# Binding a hydrophobic patch and strand edge on a fungal reductase

This site on 3-oxoacyl-[acyl-carrier protein] reductase, from the Fusarium oxysporum species complex, poses a mixed chemical problem. A binder has to cover hydrophobic side chains, satisfy the backbone hydrogen bonds of a strand edge and accommodate charged residues around the rim.

Target sequence: MSERSNALFPGVALVTGAASGIGRQVAISFAIEGCRRLALFDKDSTGLNDTKATIKTTSGDANPDVFIRHVDNLDTYEVSRNMELAIKHFGRIDYAVNCAGIYGPTKQSHEVTPEEFDHVINTNFRGLWLFTREELKYMTSQDVGVTHDGRPGFRGSIVNVGSNLGLVGKPKTPVYSASKAAIISLTRSDAIDYAKDQIRVNCVCPGVIE

Starting binder: DDDDDDDDDEDEEELLEELEEAMAEVLLAYAKNDKKGIEELKKKYNIVEDEIEKVEGEGGNTAVVVEVELKIKKN

The predicted pose of the binder on its target:
């Protein structure tokens, strides 16, 4: 049946947190929807290999180029170096979906240790910012890309994964909620600053299921 | 000593996978600015868009903070 489709994602897709959860599903979905060049980042090498294997199996003859990198997003050097390697491999990044994160402790604020606080903030917010910083650096210097439907292209598109808890409150989630609110705020500022560069920056906030 | 039912754990994993797949659909639609796909997803999910200030420029669009709620009914 399959008509030789217009590739719905004609560029290069980058997914952080790609070893599990939402990030894994995003990576697989990119490939299913026709993306042929994917850069997948996570600290879990085993999960990344599993995601890559699933993509290869699901994609059949399309045989996408899946470039995986083990990256600890707490480490500034690892983030910048592995972004450089992805750019050397593909030449550009058109779509970036930043999914890495942890929930952290479920405690009232006075019960959370500073070390627990730092770990959640550094993983969810600083780590995401390190990736967005690199993505924007490369996107601002690359040409406007092609689109799947002939509409005017863009220089890059970043989607950050927030949370409903960055918008509304829930008991015993102060640090996670704060980290996700920070991502929403960062997204708003970057969206304003980079619109002139034809770069889109958006945040999707998944809801909590009860 | 009473442990949780294993069937409940498996049901929770299936619901989580459904959520993750739904989020992936939404994330990809916004990544490629698929306006038609986004409108279809709004019919499928409870999507609330918080549109940030539009900045004039070449091909620029407003940023959107999207809240996606999934209500999955357990049988």
């Amino acid at each position: 049946m399959s008509e030789r489709s217009n590739a719905l994602f004609p560029g290069v897709a980058l997914v952080t947190g790609a070893a599990s959860g939402i990030g894994r599903q995003v990576a697989i979905s990119f490939a299913i929807e026709g993306c042929r060049r994917l850069a997948l980042f996570d600290k879990d090498s085993t999960g990344l290999n599993d995601t890559k294997a699933t993509i290869k199996t699901t994609s059949g003859d399309a045989n996408p180029d899946v470039f995986i990198r083990h990256v600890d997003n707490l480490d500034t050097y690892e983030v910048s170096r592995n972004m450089e390697l992805a750019i050397k491999h593909f030449g550009r990044i058109d779509y970036a979906v930043n999914c890495a994160g942890i929930y952290g402790p479920t405690k009232q604020s006075h019960e959370v240790t500073p070390e627990e606080f730092d770990h959640v903030i550094n993983t969810n917010f600083r780590g995401l910012w390190l990736f967005t910083r690199e993505e924007l650096k490369y996107m601002t210097s690359q040409d406007v890309g092609v689109t799947h439907d002939g509409r005017p292209g863009f220089r890059g598109s970043i989607v950050n994964v927030g949370s409903n808890l960055g918008l509304v409150g829930k008991p015993k989630t102060p640090v996670y909620s704060a980290s996700k609110a920070a991502i929403i705020s960062l997204t708003r500022s970057d969206a304003i600053d980079y619109a002139k560069d034809q770069i889109r920056v958006n945040c999707v906030c998944p809801g909590v299921i009860e | 000593d009473d442990d949780d039912d294993d069937d409940d754990d498996e049901d929770e994993e299936e619901l989580l996978e459904e959520l993750e797949e739904a989020m992936a659909e939404v994330l990809l639609a916004y990544a490629k600015n698929d306006k038609k796909g986004i409108e279809e997803l709004k019919k499928k999910y409870n999507i609330v868009e918080d549109e940030i200030e539009k900045v004039e420029g070449e091909g620029g669009n407003t940023a959107v903070v999207v809240e996606v709620e999934l209500k999955i009914k357990k049988n």

The 75-residue minibinder lays its first helix across target Ile22, Val26 and Val204, and pairs its second strand with target Cys203, Cys205 and Gly207. All structures and binding outcomes here are computed, and none has been measured.

## His24 and Tyr35

Histidine in place of Ala24, with tyrosine in place of Lys35, is predicted to diminish binding sharply. On the first helix, histidine keeps alanine's contacts with target Gln25 and Val26 and hydrogen-bonds to Ser29, while the tyrosine only grazes target Arg151. Binder Lys32 loses its salt bridge to target Glu33. The bulkier ring at 24 may displace the helix, though neither edit is isolated.

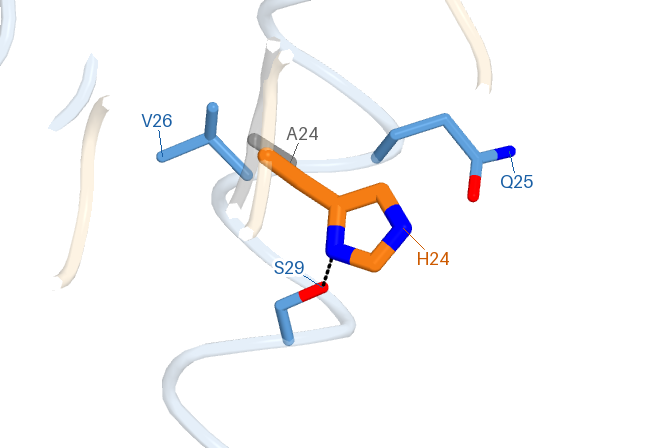
Histidine (orange) in place of Ala24 (gray), with target Gln25, Val26 and Ser29 in blue. Throughout, dashed lines are the polar contacts of just the one model drawn; some don't hold up in repeat predictions, and the text doesn't count them.

## Ile19 and Thr63

Isoleucine in place of Leu19 and threonine in place of Ala63 are predicted to be tolerated. Helix position 19 loses contact with target Ile209, and threonine rests on target Ala191 as alanine does. The starting binder remains the best design so far.

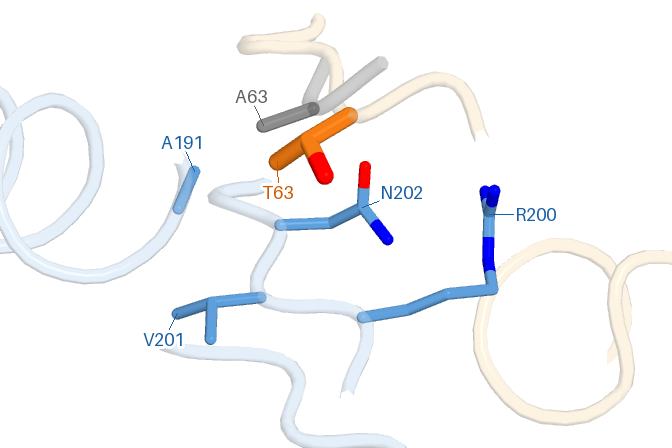
Threonine in place of Ala63, near target Ala191 and Val201.

## Asn32 and Ser63

Asparagine in place of Lys32, with serine in place of Ala63, is predicted to boost binding. At the helix end, asparagine trades the salt bridge with target Glu33 for hydrogen bonds to target His148, Arg151 and the Leu8 backbone. On the second strand, serine exchanges contact with target Ala191 for a hydrogen bond to the Val201 backbone. Either short polar side chain could be responsible, and both are carried forward.

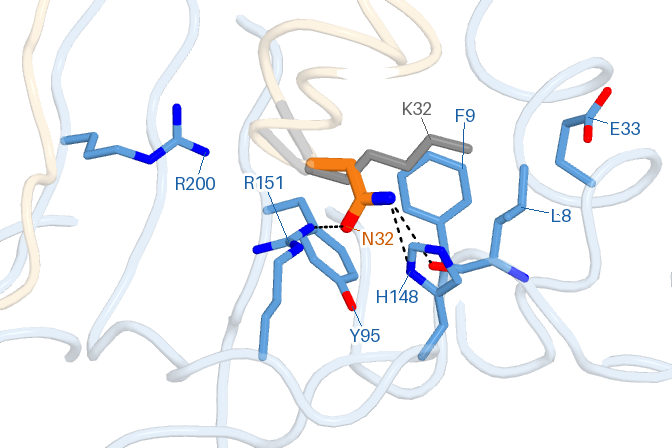
Asparagine in place of Lys32, among target Leu8, Phe9, Glu33, His148 and Arg151.

## Lys32 and Arg50

Lysine in place of Asn32 and arginine in place of Asp50 leave predicted binding about the same. Lysine regains target Glu33, while position 50, on the first strand, loses its salt bridge to target Arg188. Neither that bridge nor asparagine's hydrogen bonds seem indispensable. The mutant is not kept.

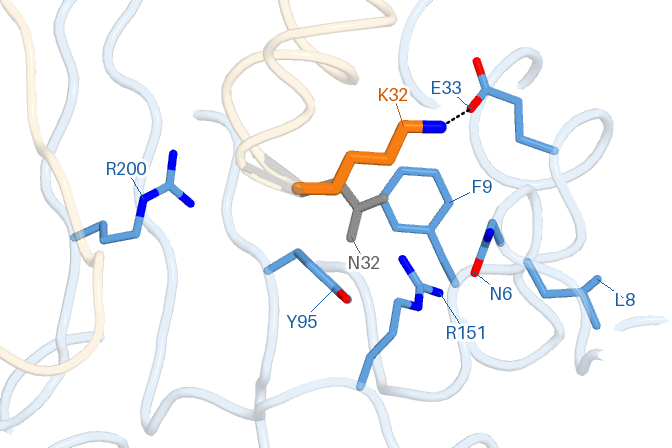
Lysine in place of Asn32, near target Phe9 and Glu33.

## Phe52 and Ile63

The mutant with phenylalanine in place of Ile52 and isoleucine in place of Ser63 is predicted to bind much like the best design so far. Phenylalanine retains target Arg188 and Ala191 but loses Ile192. Isoleucine gives up serine's hydrogen bond and leans on target Arg188, perhaps an even trade. Neither is adopted.

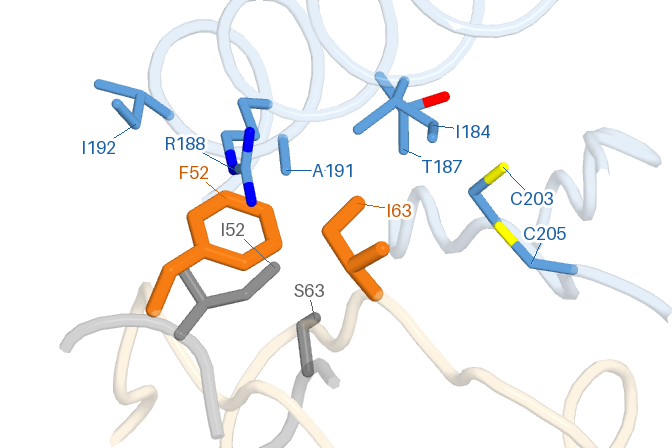
Isoleucine in place of Ser63 and phenylalanine in place of Ile52, with the old binder overlaid on the new pose near target Arg188, Ala191 and Ile192.

## Glu32 and Tyr75

Glutamate in place of Asn32, with tyrosine in place of Asn75, is predicted to be neutral. Glutamate keeps target Phe9 and His148 and forms a salt bridge with Arg151, possibly offsetting the lost bond to Leu8. The binder's terminal residue makes no lasting contact either way. Both asparagines stay.

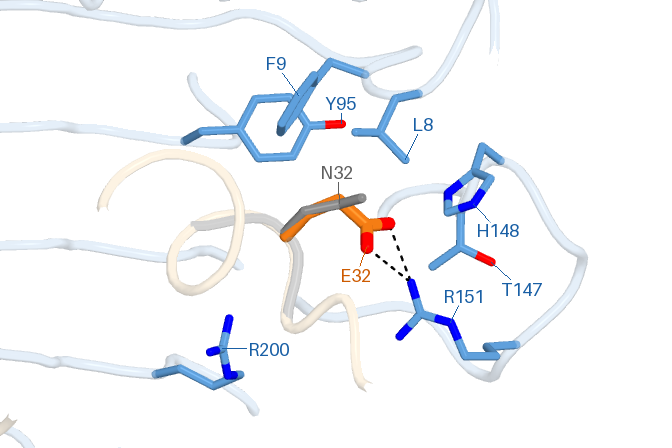
Glutamate in place of Asn32, beside target Phe9, His148 and Arg151.

## Asp32 and His70

Aspartate in place of Asn32 and histidine in place of Leu70 are predicted to be damaging. Aspartate pairs with target Arg151 but loses the bonds to Leu8 and His148. Position 70 loses its backbone hydrogen bonds to target Gly207 and Ile209, so a frayed strand pairing is one plausible cause. Both edits are dropped.

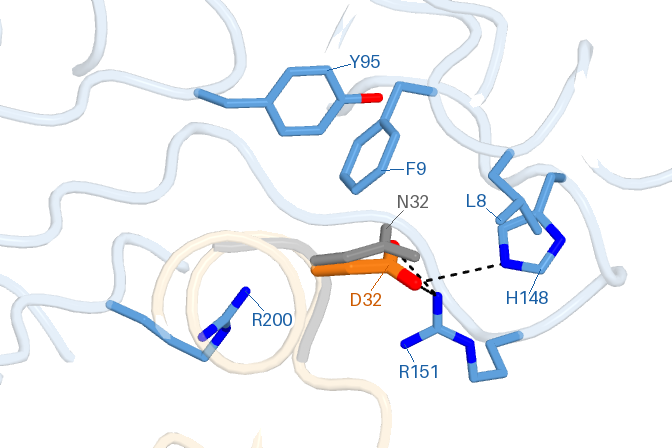
Aspartate in place of Asn32, beside target Leu8, His148 and Arg151.

## Phe24 and Val53

With phenylalanine in place of Ala24 and valine in place of Glu53, predicted binding diminishes. The ring reaches target Ser29, and valine settles against target Ala191 and Ile192, but binder Glu20 and Glu21 both lose target Gln25. As with histidine, a ring at 24 may crowd the facing helices, although the valine could also contribute. The mutant is discarded.

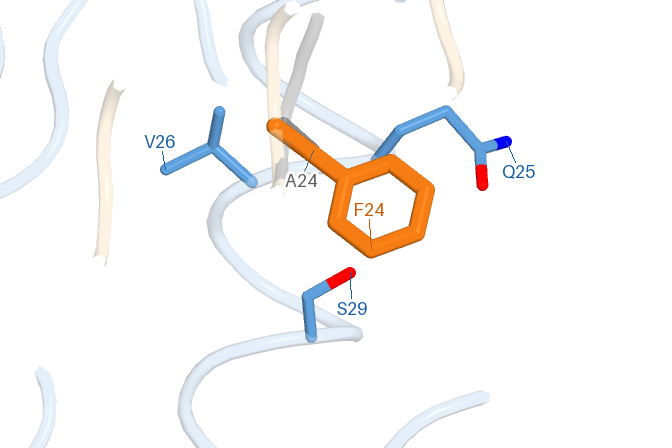
Phenylalanine in place of Ala24, with target Gln25, Val26 and Ser29.

## Met30 and Val67

Methionine in place of Tyr30, with valine in place of Glu67, is predicted to diminish binding. Methionine extends from the helix to target Val159, Asn202 and Val204, and valine adds target Cys205. However, binder Val66 loses target Val204, and binder Ile52 loses target Ala191 and Ile192. The new packing may come at the strands' expense, and neither edit is kept.

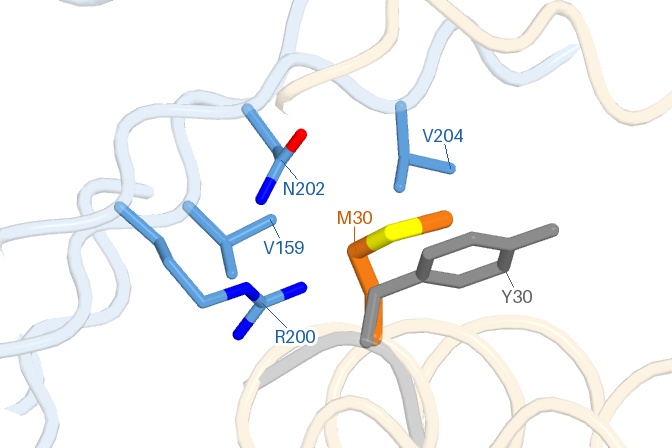
Methionine in place of Tyr30, near target Val159, Asn202 and Val204.

## Asp21 and Asp75

Aspartate in place of both Glu21 and Asn75 is predicted to be tolerated. The shorter acid on the helix adds a hydrogen bond to target Gln25, perhaps worth little in competition with water, and the terminus stays free. The best design so far stands.

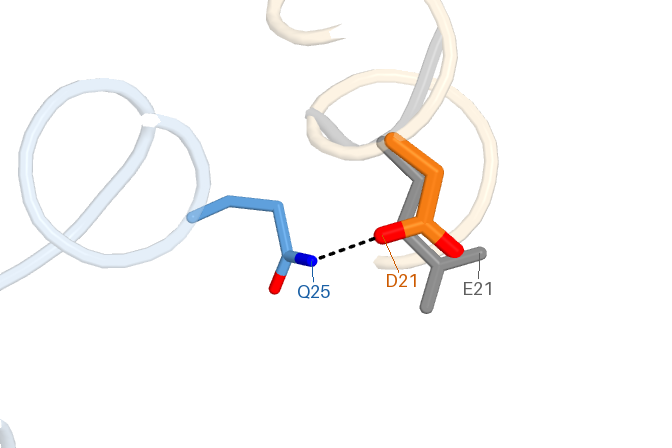
Aspartate in place of Glu21, beside target Gln25.

## Ile31 and Ile65

Isoleucine in place of both Ala31 and Val65 is predicted to be advantageous. Where alanine offers only backbone hydrogen bonds, binder Ile31 keeps them and nestles against target Phe9, Tyr95, Val97, Ser157 and Val159. On the second strand, Ile65 adds target Thr187 and Cys203 to valine's contacts with Ile184 and Arg188. The pair probably buries more nonpolar surface, and both are carried forward.

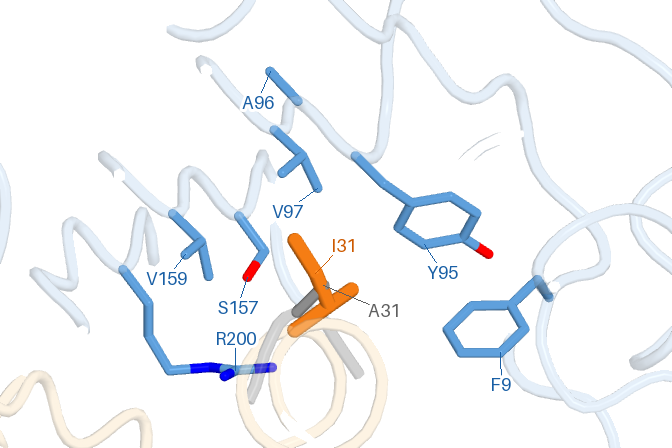
Isoleucine in place of Ala31, among target Phe9, Tyr95, Val97 and Val159.

## Thr21 and Met71

Threonine in place of Glu21 and methionine in place of Lys71 make little predicted difference. Glancing contacts become a hydrogen bond to target Gln25 and packing against target Ile209, respectively. The contacts do not explain the lack of benefit, and the edits are set aside.

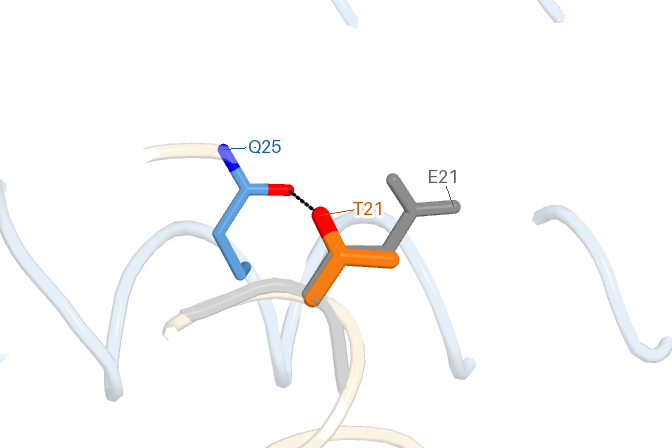
Threonine in place of Glu21, beside target Gln25.

## Ile55 and Met70

Isoleucine in place of Val55, with methionine in place of Leu70, is predicted to boost binding. On the first strand, isoleucine keeps target Ala191 and swaps Ile192 for Arg188. Binder Leu70 only brushes target Ile209 in the best design so far, whereas Met70 bonds backbone to backbone with target Gly207 and Ile209. Binder Asn61 also gains a hydrogen bond to target Ile199. Firmer strand pairing may help, though leucine makes the same bonds in an earlier model. Both edits are kept.

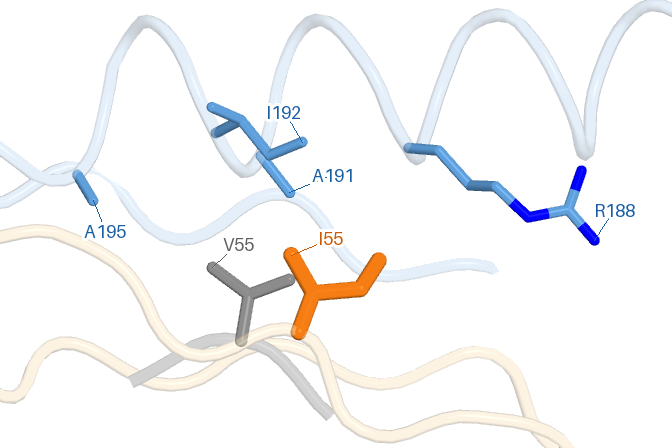
Isoleucine in place of Val55, near target Arg188, Ala191 and Ile192.

## Phe27 and Tyr64

Phenylalanine in place of Leu27 and tyrosine in place of Val64 are predicted to be tolerated. The helix's new ring retains target Val26, Val161 and Val204 and reaches others, including Ile22 and Val97, while tyrosine preserves the strand pairing. Losses elsewhere, such as binder Leu28's contact with target Val26, may cancel any gain. Neither edit is retained.

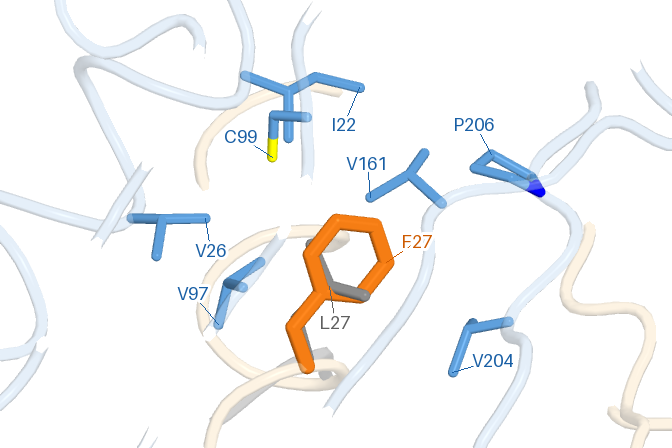
Phenylalanine in place of Leu27, among target Ile22, Val26, Val97, Val161 and Val204.

## Phe19 and Asp59

With phenylalanine in place of Leu19 and aspartate in place of Gly59, predicted binding holds steady. The ring adds target Gly207 to leucine's contact with Val208. The loop aspartate only skims the surface around target Lys196, which binder Glu58 no longer touches. This mutant is not carried forward.

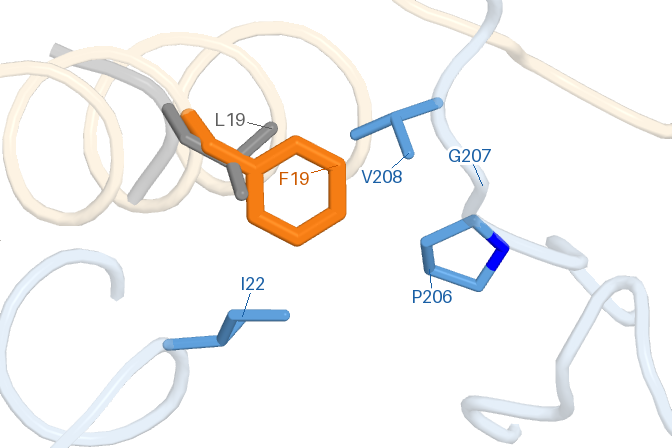
Phenylalanine in place of Leu19, near target Gly207 and Val208.

## Leu33 and Leu72

Leucine in place of both Asn33 and Ile72, each in a loop, is predicted to be neutral. Position 33 sits more firmly against target Arg200, but binder Asn32 loses target Leu8 and Phe9. Position 72 keeps target Val208 and its backbone bond to Ile209 while releasing Glu210. The changes appear to balance, and neither is adopted.

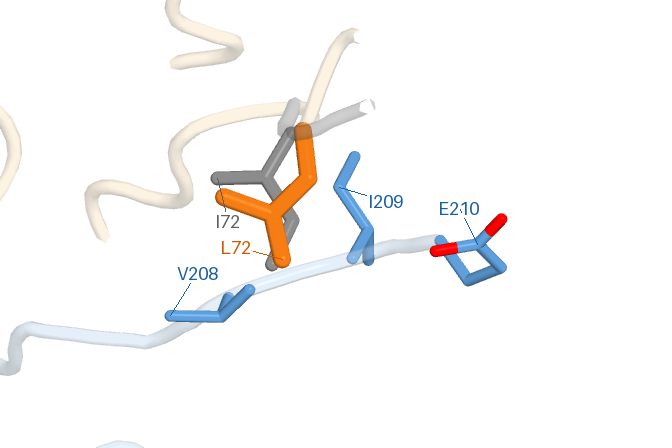
Leucine in place of Ile72, beside target Val208, Ile209 and Glu210.

## Pro58 and Leu72

Proline in place of Glu58, with leucine in place of Ile72, is predicted to be tolerated. At the end of the first strand, proline touches target Ala195 as well as Lys196. Leucine again loses target Glu210 but preserves backbone pairing, which may matter more here. The best design so far is unchanged.

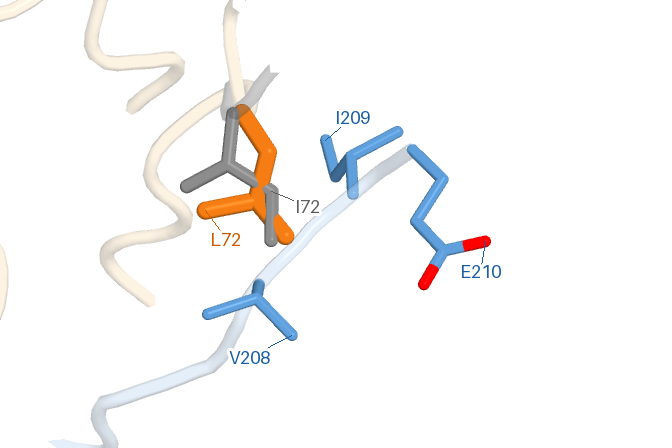
Leucine in place of Ile72, with target Val208, Ile209 and Glu210.

## The overall best design

The best design carries Ile31, Asn32, Ile55, Ser63, Ile65 and Met70. It is predicted to bind far better than the start, and its interface is modelled with confidence.

Final sequence: DDDDDDDDDEDEEELLEELEEAMAEVLLAYINNDKKGIEELKKKYNIVEDEIEKIEGEGGNTSVIVEVEMKIKKN

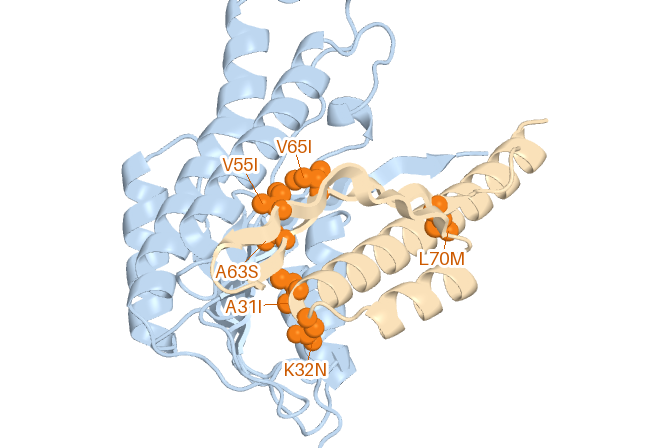
The final complex, with the target pale blue, the binder pale orange and changed side chains as orange spheres.

The predictions favor a helix that presents nonpolar side chains at 23, 27, 28 and 31 to the patch around target Phe9, Ile22, Val26 and Val97. They also favor a strand paired along target Cys203 to Ile209 through the backbone of binder positions 64, 66, 68, 70 and 72. Beside the target helix bearing Ile184 and Ala191, isoleucine suits binder positions 55 and 65. Short hydrogen-bonding residues suit 32 and 63, although alternatives are tolerated. Every gain comes from paired edits, so individual credit remains uncertain.

Added contacts at 19, 21, 27 or 71 bring no predicted benefit in these mutants. The changes to avoid, each seen only alongside another edit, are bulky rings at 24, substitutions that loosen the pairing at 70, and methionine at 30 combined with valine at 67.